# Tuning an antibody Fv against cytochrome c oxidase assembly factor 5

The target is cytochrome c oxidase assembly factor 5 from Platyhelminthes: MFDSKYRGICEDQKVELLLCLIKSDCCQKLRKIPRDCLKEENFPRECTIARHNFDRCRAEILDKRTRLRGKRFESD

The starting Fv, numbered sequentially along each chain: VH: QVQLVQSGAEVKKPGASVKVSCKASGYTFTDYDINWVRQATGQGLEWMGWMILEVGDPGYAQKFQGRVTMTRNTSISTAYMELSSLRSEDTAVYYCAREPGVFFDDPDGGMDVWGQGTTVTVSS VL: QSVLTQPPSVSAAPGQKVTISCSGSSSNIGGNDVYWYQQLPGTAPKLLIYSNNKRASGIPDRFSGSKSGTSATLGITGLQTGDEADYYCGTREGNERSGTVFGGGTKLTVL

Nothing here has been tested at the bench; the structures and all effects on binding are model predictions.

## Variant 1: VH threonine 28 to serine, isoleucine 52 to arginine

Thr28 lies in CDR-H1 and Ile52 in CDR-H2. Neither has assignable contacts, because the starting Fv cannot be placed reliably on the target. Replacing both is predicted to weaken binding. The placement stays uncertain, so no contact explains the loss, and the starting design remains the baseline.

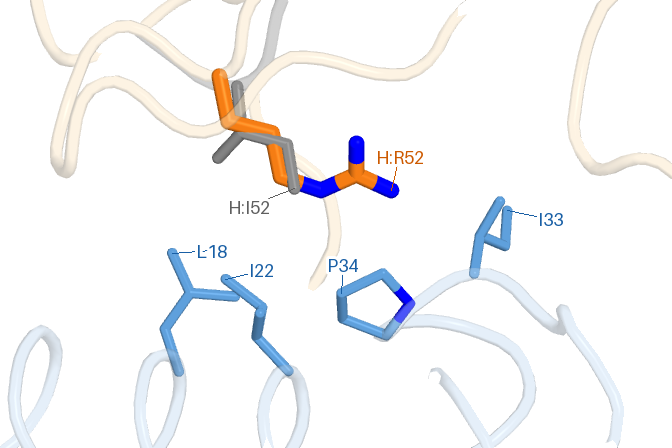
VH isoleucine 52 to arginine, with the old side chain gray, the new one orange, and target Leu18, Ile22, Ile33 and Pro34 blue. The close-ups each come from a single predicted structure, whose polar contacts are dashed; the description keeps to bonds found in a majority of the models.

## Variant 2: VH threonine 28 to glutamine

VH Thr28, still without known partners, takes a longer polar side chain. Predicted binding is about the same. No reliable binding geometry emerges, and the baseline stands.

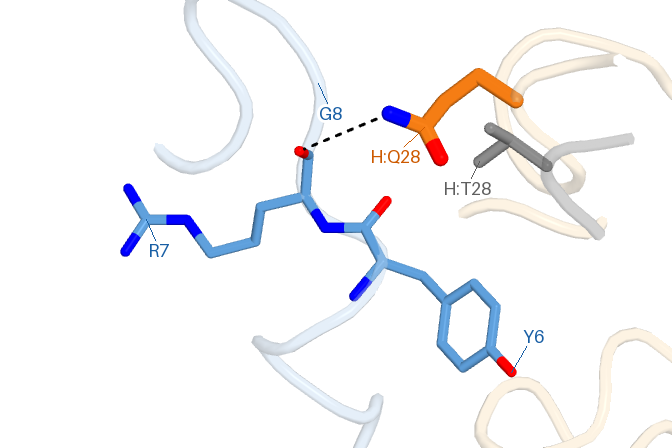
VH threonine 28 to glutamine, with target Tyr6, Arg7 and Gly8.

## Variant 3: VH valine 102 to isoleucine

This replacement adds one carbon to Val102 in CDR-H3, whose contacts are also undefined. The variant is expected to bind about as well as the baseline. Its isoleucine does settle against target Leu18, Pro34, Arg35 and Leu38, a largely nonpolar patch, but that brings no clear advantage and valine stays.

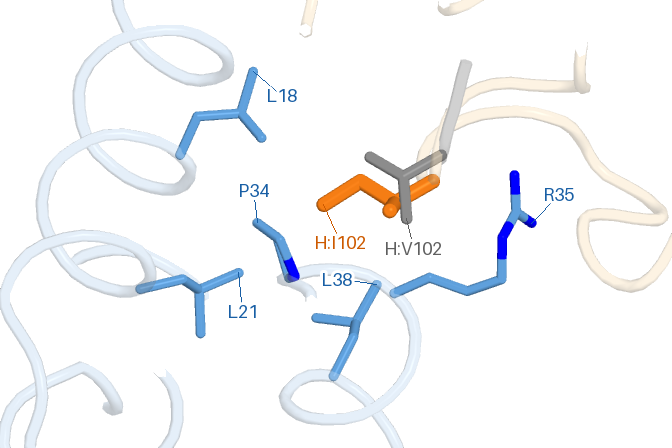
VH valine 102 to isoleucine, with target Leu18, Pro34, Arg35 and Leu38.

## Variant 4: VH glutamate 54 to alanine

Glu54 in CDR-H2, with no dependable contacts, loses its charge and most of its length. The result is a predicted gain, and this becomes the baseline.

VH Ala54 grazes target Glu11, Lys14, Val15 and Leu18 along a helix. A methyl group probably fits where glutamate would crowd that surface or bring its negative charge too near Glu11.

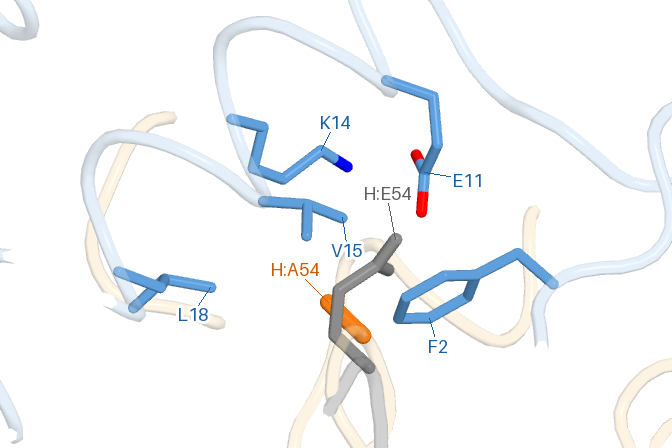
VH glutamate 54 to alanine, with target Glu11, Lys14, Val15 and Leu18.

## Variant 5: VH threonine 28 to glutamine, aspartate 57 to tyrosine

VH Thr28 now brushes target Tyr6 and Gly8, while Asp57 in CDR-H2 rests against target Ile22. The pair of replacements is predicted to strengthen binding, and both carry forward.

VH Gln28 skims target Arg7, and VH Tyr57 keeps the Ile22 contact. Elsewhere, VL Arg97 leaves target Ile33, and VL Arg92 approaches the similarly charged target Lys39. An aromatic ring plausibly suits isoleucine better than a carboxylate does. Glutamine alone made little difference earlier, which also points to tyrosine, although that was on a different baseline.

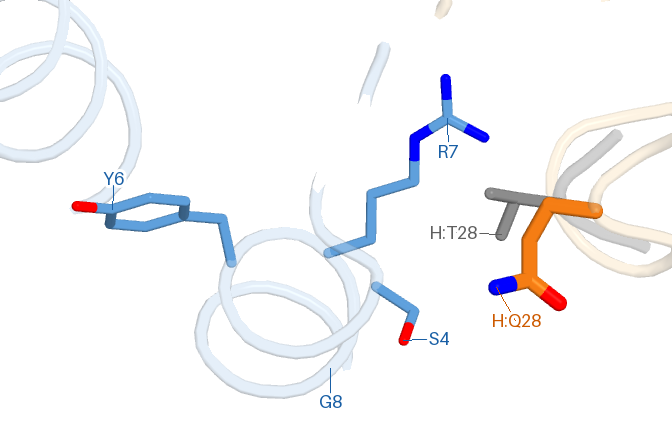
VH threonine 28 to glutamine, with target Ser4, Tyr6, Arg7 and Gly8.

## Variant 6: VH proline 58 to threonine, glutamate 99 to glutamine

Pro58 in CDR-H2 has no persistent target contact, and Glu99 in CDR-H3 only just reaches target Arg35. Together the replacements give a large predicted gain and join the baseline.

Neither new residue holds a contact with the target. However, VH Tyr57 now also meets target Pro34, and VL Arg92 is no longer close to target Lys39. The benefit may be indirect, through loop shape, and cannot be assigned to either replacement.

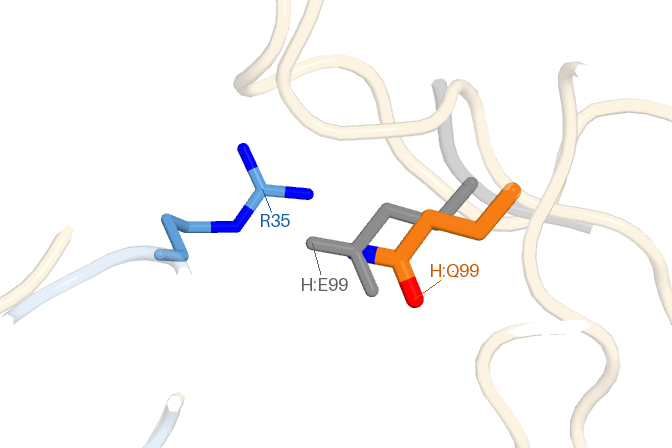
VH glutamate 99 to glutamine, with target Arg35.

## Variant 7: VL arginine 92 to serine, arginine 97 to lysine

In CDR-L3, Arg92 lies against target Ile33 and forms a salt bridge with target Asp36, while Arg97 sits near the positive target Arg31. Changing both is predicted to destabilize the complex severely, so the arginines stay.

Neither new side chain engages the target consistently. Losing the salt bridge and packing probably outweighs any relief from charge repulsion.

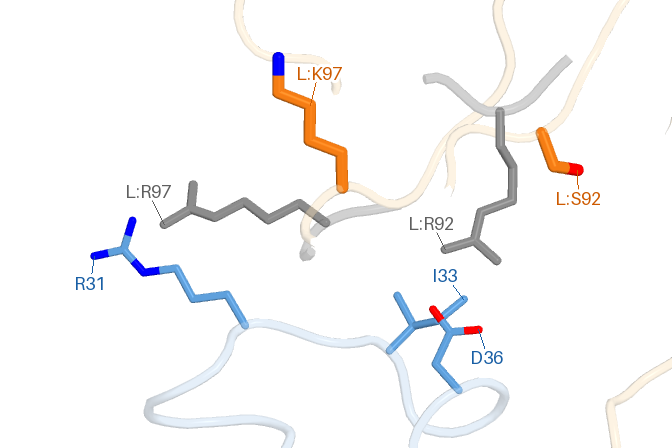
VL arginine 92 to serine and arginine 97 to lysine, with target Arg31, Ile33 and Asp36.

## Variant 8: VH isoleucine 52 to histidine

In the current baseline, VH Ile52 presses against target Pro34. With histidine there, the Fv is expected to be a much weaker binder, and the replacement is dropped.

The complex loses its well-defined arrangement. A polar ring is probably a poor substitute for aliphatic packing against proline, consistent with the earlier loss in the variant carrying arginine here.

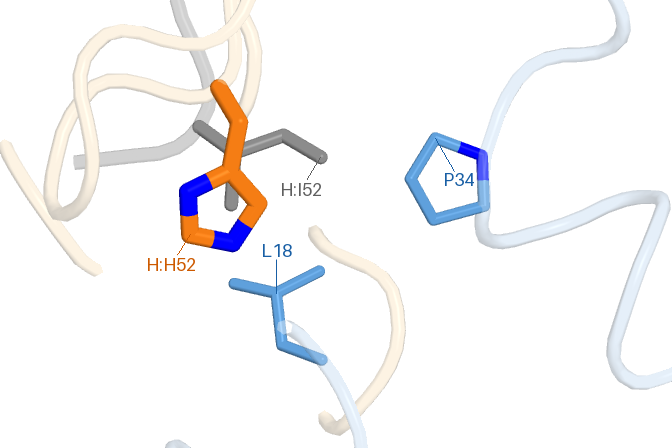
VH isoleucine 52 to histidine, with target Leu18 and Pro34.

## Variant 9: VH valine 55 to phenylalanine, aspartate 105 to tryptophan

Val55 in CDR-H2 nestles among target Val15, Leu18, Leu19 and Ile22, and Asp105 in CDR-H3 forms a salt bridge with target Arg58. The two aromatics bring a large predicted loss and are not kept.

No trustworthy placement remains. Phenylalanine may overfill the space valine occupies, and tryptophan cannot make the salt bridge; either could be responsible.

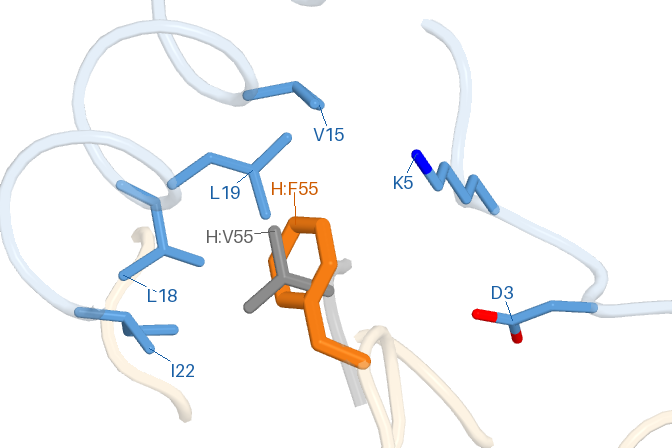
VH valine 55 to phenylalanine, with target Val15, Leu18, Leu19 and Ile22.

## Variant 10: VH valine 102 to serine, VL glutamate 96 to phenylalanine

VH Val102 leans on target Arg35 and Leu38, while Glu96 in CDR-L3 grazes target Leu30 and Arg31. This combination is predicted to weaken binding greatly, leaving the baseline unchanged.

The Fv shifts on the target. VH Ser102 and Gly101 make backbone hydrogen bonds with Arg35, and VL Phe96 lies against Arg31. VH Phe104 reaches target Lys14, and VH Asp106 pairs with target Arg7. In exchange, Arg35 loses its salt bridge to VH Asp33 and its hydrogen bond to the VH Pro100 backbone, and VH Tyr57 leaves target Pro34. The new contacts apparently cannot repay these losses and the missing valine packing.

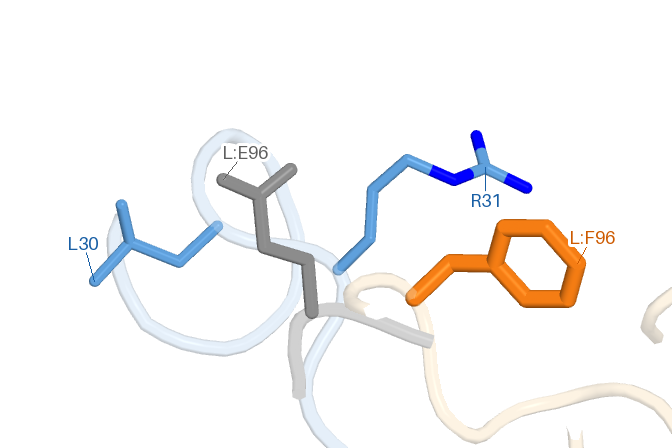
VL glutamate 96 to phenylalanine, with target Leu30 and Arg31.

## Variant 11: VH aspartate 33 to tyrosine, tyrosine 57 to threonine

Asp33 in CDR-H1 pairs with target Arg35, and VH Tyr57 spans target Ile22 and Pro34. A large predicted loss follows their replacement, so both are retained.

The variant's contacts cannot be read reliably. Removing a charge partner for Arg35 and shrinking the side chain that covers a nonpolar surface are both plausible causes.

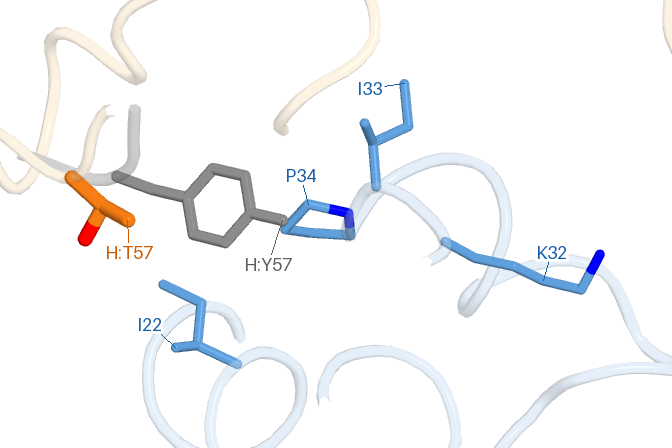
VH tyrosine 57 to threonine, with target Ile22, Lys32, Ile33 and Pro34.

## Variant 12: VH valine 55 to tryptophan, phenylalanine 103 to methionine

VH Val55 occupies the target patch around Leu19, while Phe103 in CDR-H3 fits among target Lys14, Leu17, Leu18, Leu38 and Phe54. The variant is expected to be a far weaker binder and is set aside.

Its orientation is uncertain. Tryptophan may be too bulky at VH 55, as suspected for phenylalanine, and flexible methionine may fill the other site less well than a flat ring.

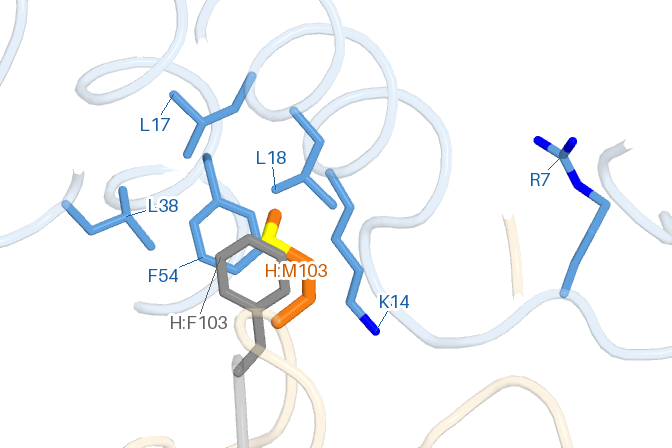
VH phenylalanine 103 to methionine, with target Lys14, Leu17, Leu18, Leu38 and Phe54.

## Variant 13: VH tyrosine 57 to valine, phenylalanine 103 to tryptophan

Here the side chain on target Ile22 and Pro34 shrinks, while the one beside target Leu17 and Phe54 grows. The pair is predicted to destabilize the complex strongly, and neither carries forward.

There is no dependable geometry to inspect. Valine may lack tyrosine's reach, and tryptophan may exceed the space available to phenylalanine.

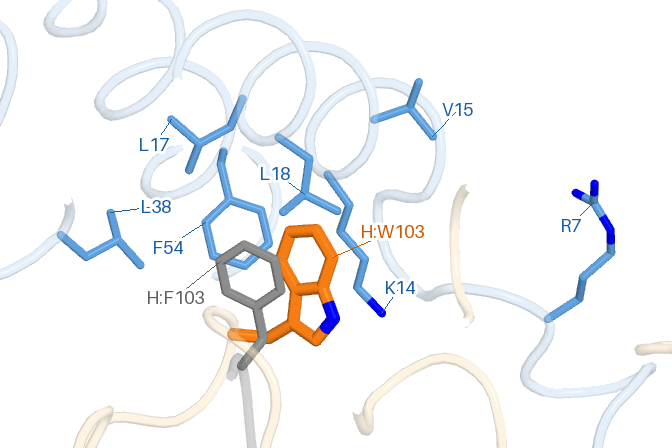
VH phenylalanine 103 to tryptophan, with target Lys14, Val15, Leu17, Leu18, Leu38 and Phe54.

## Variant 14: VH phenylalanine 103 to tryptophan, VL arginine 92 to threonine

VH Phe103 sits in its mostly hydrophobic site, and VL Arg92 contacts target Ile33 and Asp36. Predicted binding weakens sharply with these replacements, and the baseline holds.

Again the Fv cannot be placed with confidence. Every variant altering either residue has fared much worse, suggesting that both matter, though neither has been changed alone.

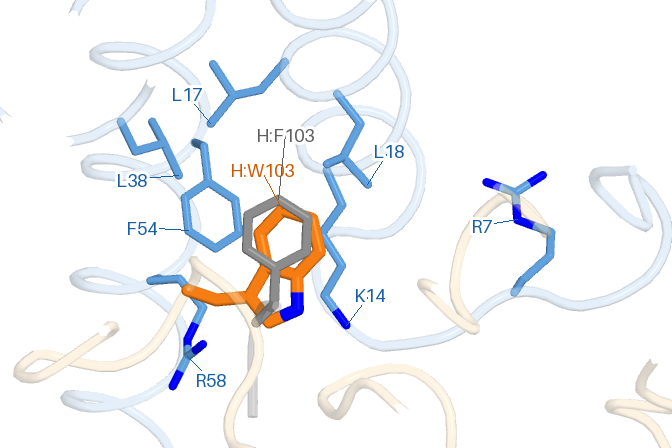
VH phenylalanine 103 to tryptophan, with target Leu17, Leu18, Leu38, Phe54 and Arg58.

## Variant 15: VH phenylalanine 104 to arginine, VL serine 98 to alanine

Phe104 in CDR-H3 has no lasting target contact, and Ser98 in CDR-L3 lightly touches target Ile33. The replacements are predicted to stabilize the complex, and both enter the baseline.

VH Arg104 likewise finds no steady partner, and VL Ala98 keeps the same faint touch, so the contacts do not explain the gain. Removing an unused hydrophobic side chain might help, but that is speculation.

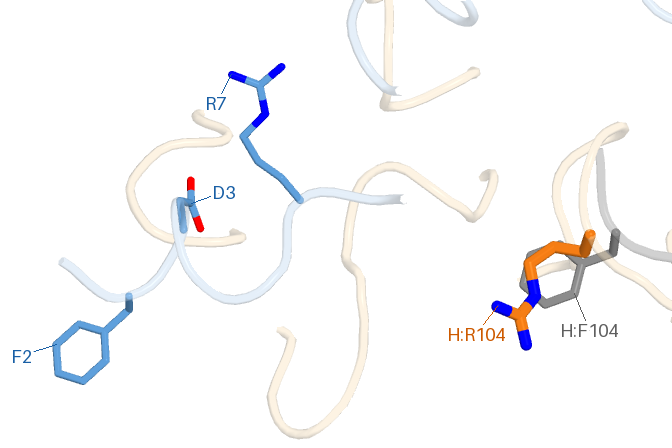
VH phenylalanine 104 to arginine, with target Phe2, Asp3 and Arg7.

## Variant 16: VH alanine 54 to phenylalanine, valine 102 to lysine

VH Ala54 skims the target helix between Glu11 and Leu18, and VH Val102 rests on target Arg35 and Leu38. The outcome is a large predicted loss, and the variant is discarded.

Its placement becomes unreliable. Phenylalanine probably crowds the helix, as glutamate may have done, while lysine would put a positive charge beside Arg35.

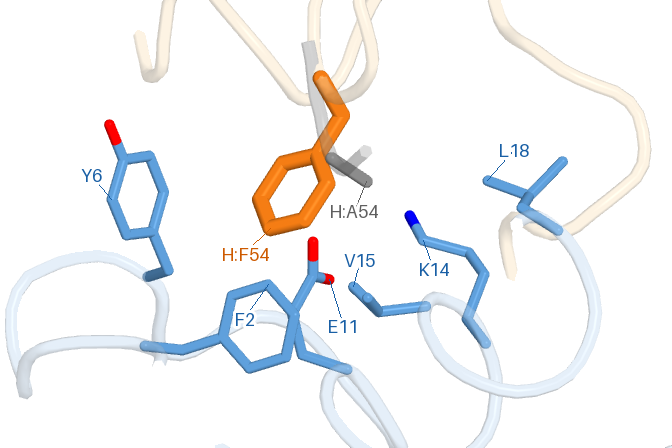
VH alanine 54 to phenylalanine, with target Glu11, Lys14, Val15 and Leu18.

## Variant 17: VH glutamine 28 to aspartate

VH Gln28 makes glancing contact with target Tyr6, Arg7 and Gly8. Aspartate leaves predicted binding essentially unchanged, so glutamine stays. The new residue brushes Tyr6 and Gly8 without forming a salt bridge to Arg7, suggesting that this position is too peripheral to matter much.

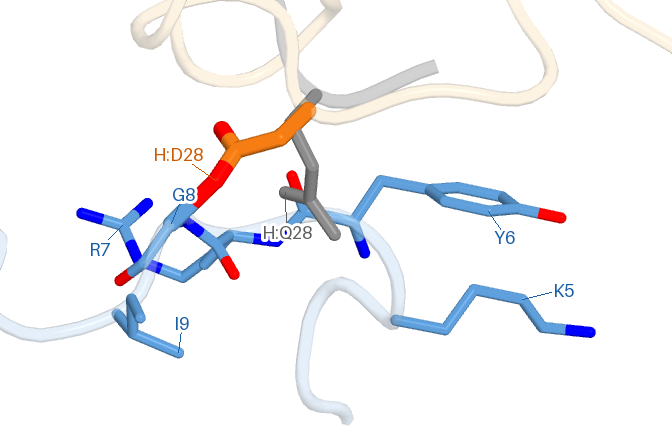
VH glutamine 28 to aspartate, with target Tyr6, Arg7 and Gly8.

## The resulting design and what the target wants

The best design overall is variant 15: VH: QVQLVQSGAEVKKPGASVKVSCKASGYQFTDYDINWVRQATGQGLEWMGWMILAVGYTGYAQKFQGRVTMTRNTSISTAYMELSSLRSEDTAVYYCARQPGVFRDDPDGGMDVWGQGTTVTVSS VL: QSVLTQPPSVSAAPGQKVTISCSGSSSNIGGNDVYWYQQLPGTAPKLLIYSNNKRASGIPDRFSGSKSGTSATLGITGLQTGDEADYYCGTREGNERAGTVFGGGTKLTVL

It differs from the start by VH Gln28, Ala54, Tyr57, Thr58, Gln99 and Arg104, plus VL Ala98. It is expected to be a much stronger binder, and its interface is modelled with confidence.

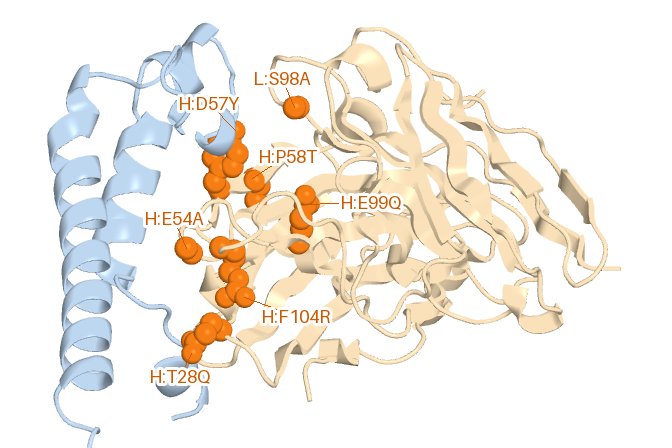
The whole final complex, with the target pale blue, the binder pale orange and side chains that differ from the start as orange spheres.

The predictions favor closely sized, mostly nonpolar side chains against the target's helices. In CDR-H2, Val55 covers target Val15, Leu18, Leu19 and Ile22, Tyr57 spans target Ile22 and Pro34, Ile52 meets that same proline, and Trp50 lies on target Ile33. VH 54 does best as a small alanine. In CDR-H3, Phe103 fills the site lined by target Leu17, Leu18, Leu38 and Phe54, with an aliphatic residue preferred at VH 102.

Around that core, the predictions favor keeping polar partners. VL Arg92 pairs with target Asp36, VH Asp31 pairs with target Lys14, and VH Thr30 hydrogen-bonds to target Glu11 and Lys14. The backbones of VH Pro100 and Pro107 hold target Arg35. VH Asp33 and Asp105 also look worth keeping, although their salt bridges are seen in an earlier baseline and neither was replaced alone. The VH Thr58 and Gln99 pair appears to help without direct contact, while VH 28 seems tolerant.

The predictions disfavor bulky aromatics at VH 54 and 55, polar or charged residues at VH 52 and 102, smaller side chains at VH 57, and the tested replacements of VH Phe103 and VL Arg92. Most of these warnings rest on paired replacements; the most direct evidence supports keeping isoleucine at VH 52 and avoiding glutamate at VH 54.